Mutating a minibinder against antibiotic biosynthesis monooxygenase

The target is antibiotic biosynthesis monooxygenase, with the sequence used here: MSSLKTTTAALATTLALGAGAILNGTEVHAAEPVETAAKVGLWVVLDAKSGKEEEVAKFLLGGRSVVEAEPGTTTWYAVRLSKTQFAIFDTFPNEAGRTAHLEGKVAAALMAKAPDMLQRPPSIEKIDVLAVKLSPSK

The starting binder is: MTEMQRAVIKGLEELGKRKPEAAKILLEAYRRYIEDPELKEYFEWLEQLVVLIFGSKEALKKLLQ

Folding the sequences together gives this model.
């Protein structure tokens, strides 16, 4: 039983190193890696102009592929709150990741398009992430 | 142009040294905004984003020094 306890302790330490061979290929309780890497965030609200609602939705759908190239962005959610109102909730491990996202192409494109598709400028709020839970895959 | 507008443009030029694609988009948008009074709310919001990037209005204005 001592080798099993040692293996368990090594796995707890190895989770910081990506876990053992099988656990390295499988995300186990991803909440810990995301929880340590999702400490600050942004809350962004978009109010679409009448007749531009689907254009805003399409813009947000297209933003995912750009954000996937951002190593400092931990999670990114684009959501629809109503017919005309949308939001982005995203998280970062630190201020540097948040700043890099604000300097990124999605934020720049949003600003360039805002007068054409939004009733008013987006609201942007810096937020603290208090808790994170992700379900295991499967 | 106002002092704040010059500072925003200078800040976007500085950003362009490390983020050239984003800075180009923002500069083109900002010039459109400041030339059209109907877009006043949007250029003020873009100014707020640039202030957030540089940390404060004071930090941004120091770029003009």
């Amino acid at each position: 039983m001592s080798s099993l306890k040692t293996t368990t302790a090594a796995l707890a330490t190895t989770l910081a190193l990506g876990a053992g061979a099988i656990l390295n290929g499988t995300e186990v309780h991803a909440a810990e890696p995301v929880e340590t890497a999702a400490k600050v965030g942004l809350w962004v609200v978009l109010d679409a102009k009448s007749g531009k609602e689907e254009e805003v939705a399409k813009f947000l759908l297209g933003g995912r592929s750009v954000v996937e190239a951002e190593p400092g962005t931990t999670t990114w959610y684009a959501v629809r709150l109503s017919k005309t109102q949308f939001a982005i909730f995203d998280t970062f491990p630190n201020e540097a990741g948040r700043t890099a996202h604000l300097e990124g192409k999605v934020a720049a494109a949003l600003m360039a398009k805002a007068p054409d598709m939004l009733q008013r400028p987006p609201s942007i709020e810096k937020i603290d992430v208090l808790a994170v839970k992700l379900s295991p895959s499967k | 142009m106002t002092e704040m507008q010059r500072a925003v443009i200078k800040g976007l030029e500085e950003l362009g040294k490390r983020k050239p694609e984003a800075a180009k988009i923002l500069l083109e948008a900002y010039r459109r905004y400041i030339e059209d009074p109907e877009l006043k709310e949007y250029f003020e919001w873009l100014e707020q984003l640039v202030v957030l990037i540089f940390g404060s209005k004071e930090a941004l204005k120091k770029l003009l020094q």

Every structure and every statement about binding below comes from a prediction, not a measurement.

Round 1. The first mutation is I25→F, in helix 2 of the binder, where the isoleucine rests against target A108. The variant is predicted to bind more weakly, so the starting design remains the running best. The model cannot place it on the target with confidence. An aromatic ring may simply be too bulky this close to the target helix.

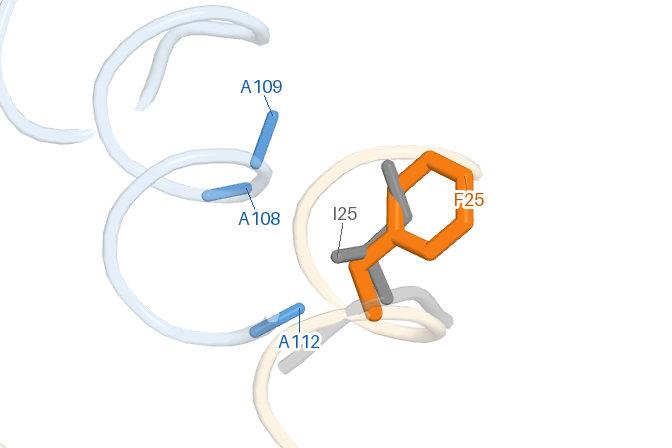
I25→F beside target A108, A109 and A112, with the old side chain in gray, the new one in orange and target residues in blue. Dashes in these pictures mark polar contacts in a single prediction; some don't hold up in repeat predictions, and the text doesn't count them.

Round 2. One turn along the same helix, A29→E replaces an alanine that touches target A112. The prediction is essentially unchanged, and the alanine stays. Glutamate still meets A112, while binder L52 picks up target K126 and binder R32 loses its salt bridge to target D116. A flexible side chain seems to fit here without adding anything.

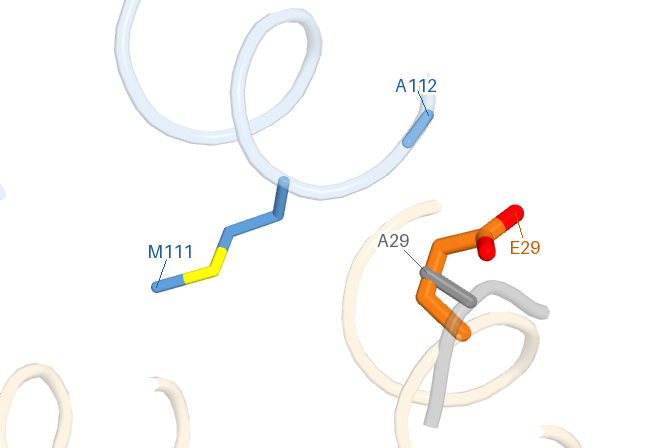
A29→E with target M111 and A112.

Round 3. A29→Y puts a ring at that same position opposite target A112. It comes out behind in the prediction and is dropped. There is no reliable pose to inspect, but since glutamate is tolerated, I suspect the ring's rigid bulk more than its length.

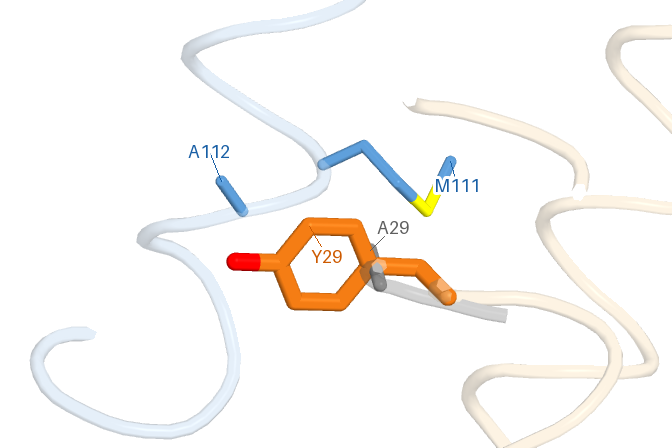
A29→Y with target M111 and A112.

Round 4. Y33→A trims a helix 2 tyrosine that lies against target P115 and hydrogen bonds to the backbone of target M111. The variant performs about the same in silico and is not kept. Alanine makes no consistent contact with the target, which suggests that the tyrosine's interactions contribute less than their appearance implies.

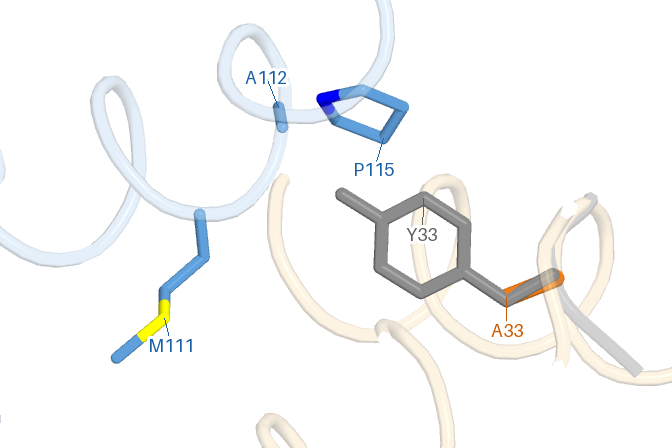
Y33→A near target M111, A112 and P115.

Round 5. Y33→W enlarges the same ring beside target M111 and P115. The prediction is again level, so tyrosine stays. Tryptophan covers target M111, A112 and P115, but the backbone hydrogen bond goes, as does the salt bridge from binder R32 to target D116. This patch appears to offer little reward for extra surface.

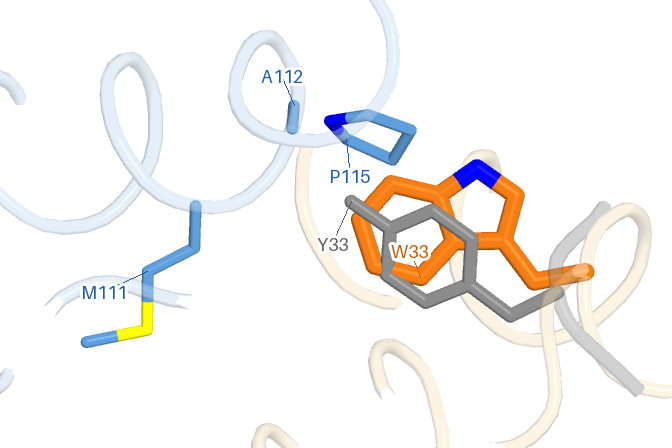
Y33→W near target M111, A112 and P115.

Round 6. In helix 3, L49→F changes a leucine that sits against target L102 and M111. The variant is predicted to bind more tightly and becomes the running best. Phenylalanine keeps both partners and also reaches target I124, probably filling this hydrophobic hollow more completely. Elsewhere, binder A22 now meets target G104 and binder L52 meets target L102 and K126, although binder K19 gives up its salt bridge to target E103.

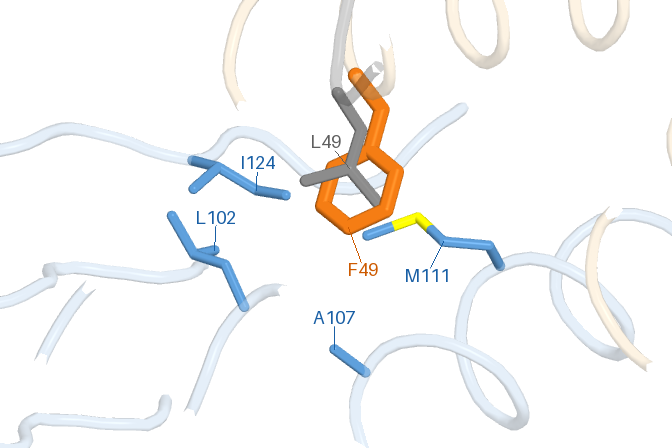
L49→F among target L102, A107, M111 and I124.

Round 7. K19→M and Y42→L come together. The loop lysine hydrogen bonds to the backbone of target A100, while the helix 3 tyrosine lies on target A114 and P115 and bonds to the backbone of L118. The pair underperforms in silico and is set aside. Methionine touches target A100 and E103, leucine retains only P115, and both hydrogen bonds disappear. Thinner coverage at position 42 is a plausible cause, but either mutation could be responsible.

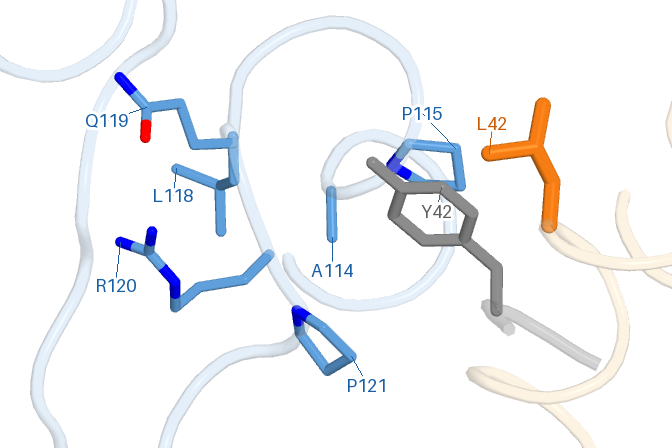
Y42→L with target A114, P115 and L118 through P121.

Round 8. E21→R reverses the charge of a helix 2 glutamate paired with target K105, and F49→E replaces the ring contacting target L102, M111 and I124. This variant is far less likely to bind, by the model, and is dropped. No dependable pose emerges. Arginine could repel the target lysine, and burying a carboxylate among hydrophobic side chains should be costly, but the round cannot separate these effects.

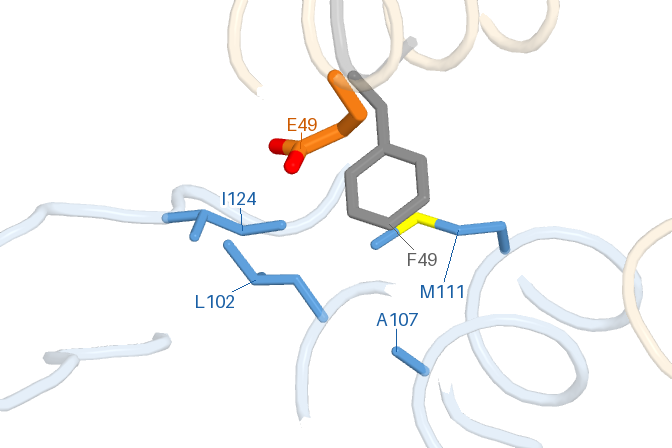
F49→E, with the variant laid onto the earlier design's pose, beside target L102, A107, M111 and I124.

Round 9. F49→N and I53→T alter neighboring turns of helix 3, where phenylalanine meets target L102, M111 and I124 and isoleucine leans on target E103. The variant is expected to be a much weaker binder, and the running best stands. Its placement is uncertain. Both replacements are smaller and more polar, so together they probably strip away hydrophobic surface that seats this helix.

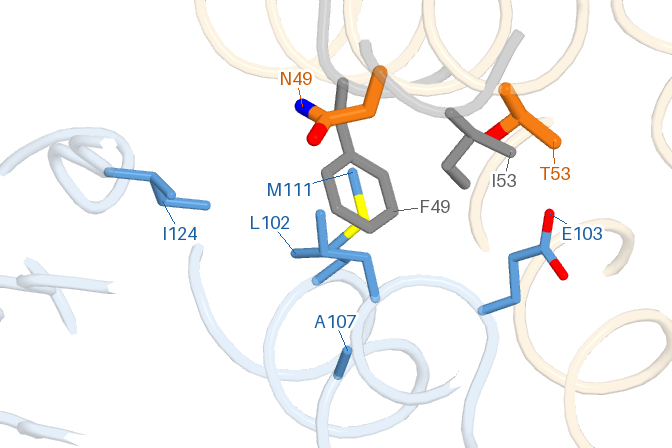
F49→N and I53→T with target L102, E103, A107, M111 and I124.

Round 10. L26→K introduces a charge in helix 2, where leucine contacts target A108 and M111. Predicted binding hardly moves, and leucine is retained. Lysine preserves those contacts and hydrogen bonds to the backbone of target L102, E103 and G104, while binder A29 and Y33 lose interactions with target A112. Its hydrocarbon stem presumably stands in for leucine, and the new bonds may only repay the cost of taking its charge out of water.

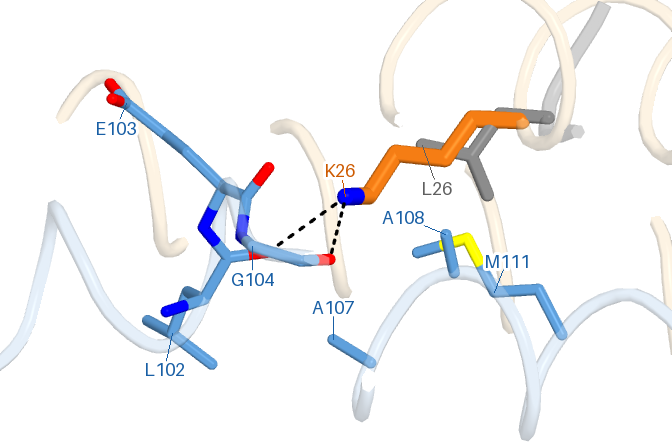
L26→K with target L102, E103, G104, A107, A108 and M111.

Round 11. F49→Y adds a hydroxyl to the ring lying among target L102, M111 and I124. The variant is predicted to bind more weakly, so phenylalanine stays. Tyrosine hydrogen bonds to the backbone of target L102 and still touches L102 and M111, but loses I124. Satisfying the hydroxyl may pull the ring out of its better hydrophobic fit.

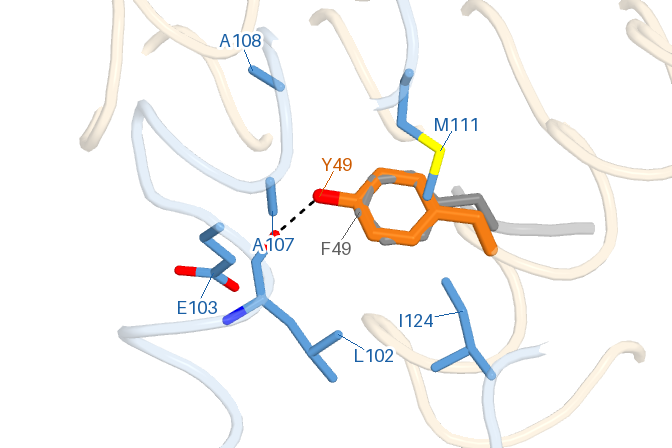
F49→Y with target L102, E103, A107, A108, M111 and I124.

Round 12. A22→Y enlarges a helix 2 alanine that sits against target G104. It comes out far behind in the prediction and is discarded. Tyrosine itself touches target L102, E103, G104 and A108 and bonds to the L102 backbone. However, binder L15, K19 and E21 lose contacts with target E103, A100 and K105, respectively. I read the ring as a wedge that disturbs its neighbors where the two chains approach closely.

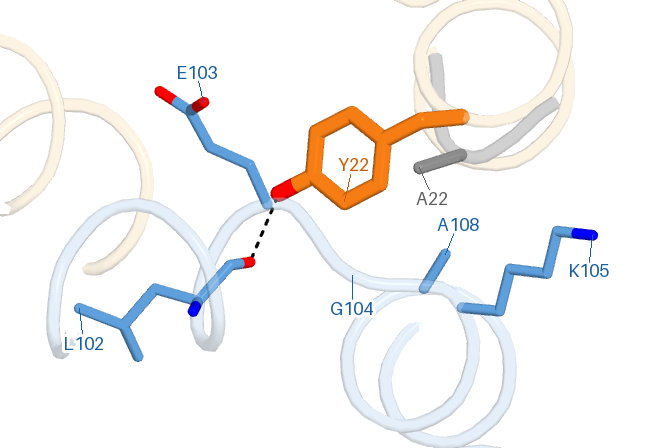
A22→Y with target L102 through K105 and A108.

Round 13. In helix 1, R18→N replaces the arginine that forms a salt bridge with target E103. The variant is much less likely to bind, by the model, and arginine is kept. The model finds no convincing arrangement for the complex. Asparagine is short and neutral, so the missing charge pair is the likeliest explanation, though its poor helix propensity could contribute.

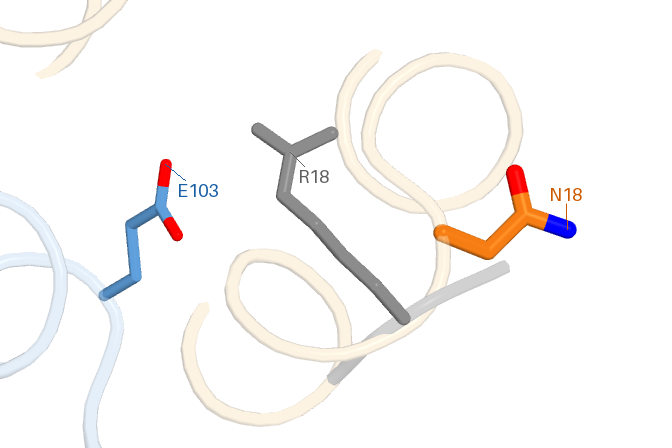
R18→N, with the variant laid onto the earlier design's pose, beside target E103.

Round 14. Y42→W changes the helix 3 tyrosine that contacts target A114 and P115 and bonds to the backbone of target L118. The variant is predicted to bind far more tightly and takes over as the running best. Tryptophan gives up the hydrogen bond but spreads across target A114, P115, L118, Q119, R120 and P121. Broader coverage of this target loop probably accounts for the gain.

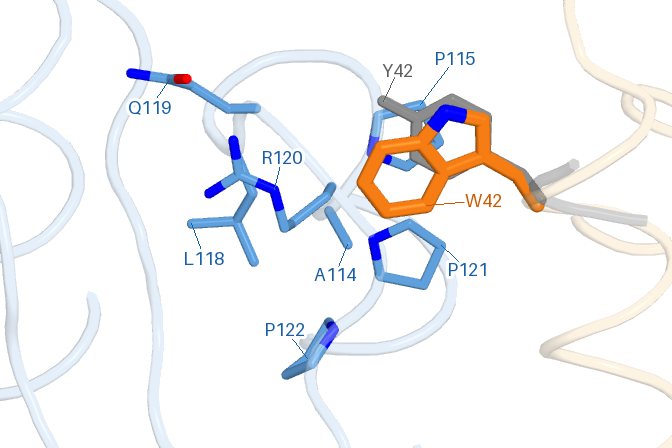
Y42→W with target A114, P115 and L118 through P122.

Round 15. W42→Y restores tyrosine against that loop, while W45→A removes a helix 3 tryptophan that touches target M111, A114, P121 and P122 and bonds to the P122 backbone. The pair outperforms the running best in silico and is carried forward. Alanine touches only target P121, but Y42 now lies on target A114, P115, R120 and P121 and bonds to the backbone of L118, Q119 and R120. Binder F49 also gains target A107. This design differs from that of round 6 only by W45→A, so that mutation earns the credit over that design, perhaps by letting its neighbors settle closer.

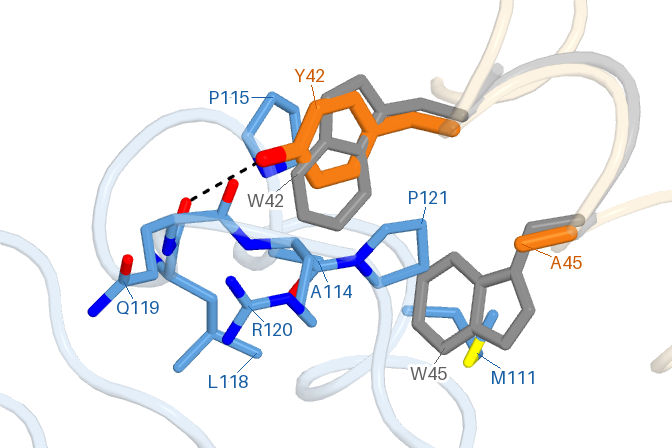
W42→Y and W45→A with target M111, A114, P115 and L118 through P121.

Round 16. F43→A shortens a helix 3 residue that has no persistent contact with the target. The variant comes out ahead in the prediction and becomes the running best. Alanine does not engage the target either, and the salt bridge from binder R32 to target D116 is lost. The contacts do not explain this gain; a change in how the binder's own helices fit together is one possibility.

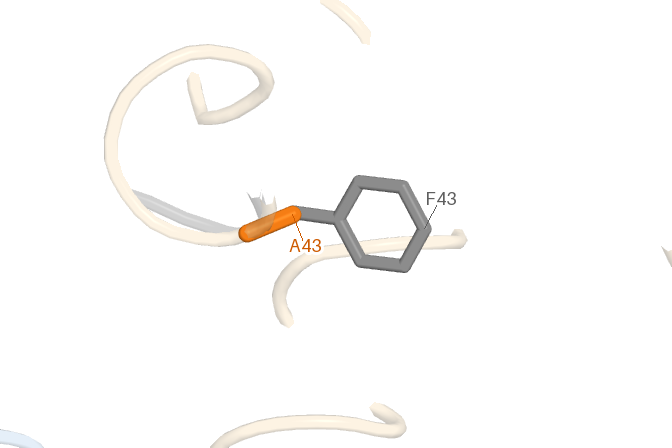
F43→A, with no target residue close enough to be drawn.

Round 17. A22→S is combined with L52→D. The alanine only grazes target E103, G104 and A108, while the helix 3 leucine contacts target I124 and K126 and bonds to K126 through its own backbone. The prediction is about even, and neither mutation is kept. Serine bonds to the backbone of target E103 and G104, and aspartate holds K126 but loses I124. Both changes may be neutral, or a gain at one may offset a loss at the other.

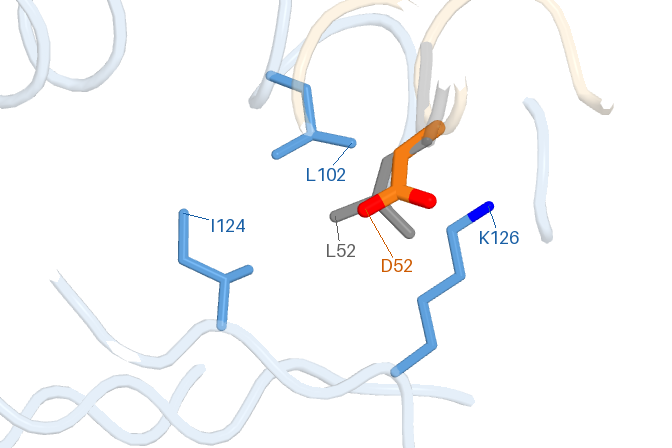
L52→D with target L102, I124 and K126.

Round 18. Y33→D replaces the tyrosine that now bonds to the backbone of target M111 and A112 and rests on P115. The variant is expected to be a weaker binder and is dropped. Aspartate only brushes P115, although binder R32 gains a bond to the backbone of target A112. Since alanine is tolerated here in the starting design, the trouble may lie in bringing a negative charge near the target's backbone carbonyls and D116, more than in losing the ring.

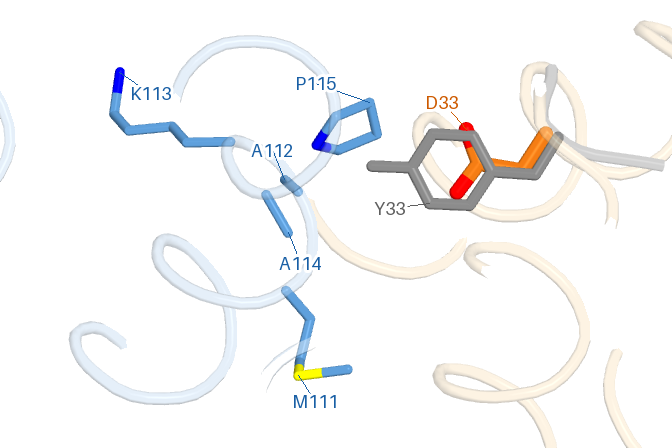
Y33→D with target M111 through P115.

Round 19. Y42→W is now made alongside binder A43 and A45, where the tyrosine contacts target A114, P115, R120 and P121 and bonds to the backbone of L118 and R120. Predicted binding is about the same, so tyrosine stays. Tryptophan covers the same target residues as in round 14, while binder L39 and L46 lose target P115 and M111, respectively, and binder K19 regains target A100 and E103. With tyrosine already well seated, the larger ring apparently has little to add.

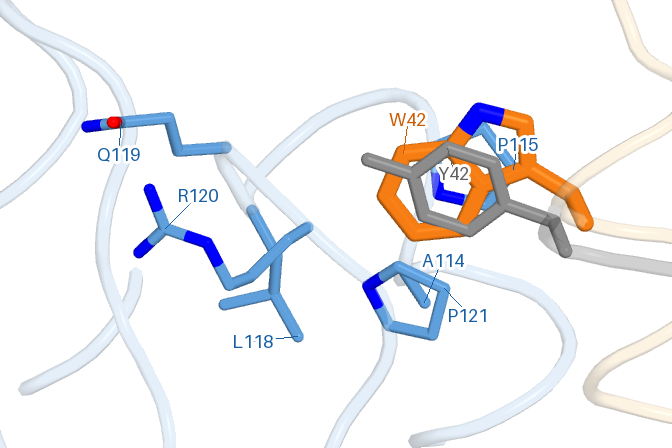
Y42→W with target A114, P115 and L118 through P121.

The best design overall is that of round 16, which carries F43→A, W45→A and L49→F and is predicted, with a confident interface, to bind far more tightly than the start. Its sequence is: MTEMQRAVIKGLEELGKRKPEAAKILLEAYRRYIEDPELKEYAEALEQFVVLIFGSKEALKKLLQ

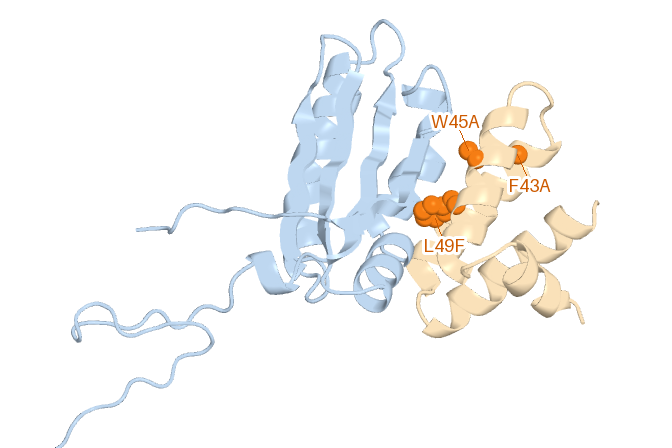
The final complex, with the target in pale blue, the binder in pale orange and the side chains that differ from the start as orange spheres.

The predictions favor a binder with aromatic anchors on helix 3. At binder position 49, phenylalanine suits the hollow formed by target L102, A107, M111 and I124 better than leucine or tyrosine does. At position 42, they favor a ring spanning target A114 and P115 and the loop through P121. Tryptophan does this better when the binder has W45, but tyrosine matches it once positions 43 and 45 are alanine, and both alanines are themselves favored. On the polar side, the model favors keeping binder R18 paired with target E103. Binder E21 also pairs with target K105, though its contribution is never isolated.

Along binder helix 2, the predictions favor a close fit, with a small residue at 22 and no added ring at 22, 25 or 29. Position 26 accepts leucine or lysine, and position 33 tolerates very different sizes but fares worse with aspartate. They also argue against polar groups at 49, although only tyrosine is tested alone. Throughout, extra contacts or hydrogen bonds are a poor guide by themselves: what the model appears to reward is a side chain that fits its patch and leaves its neighbors seated.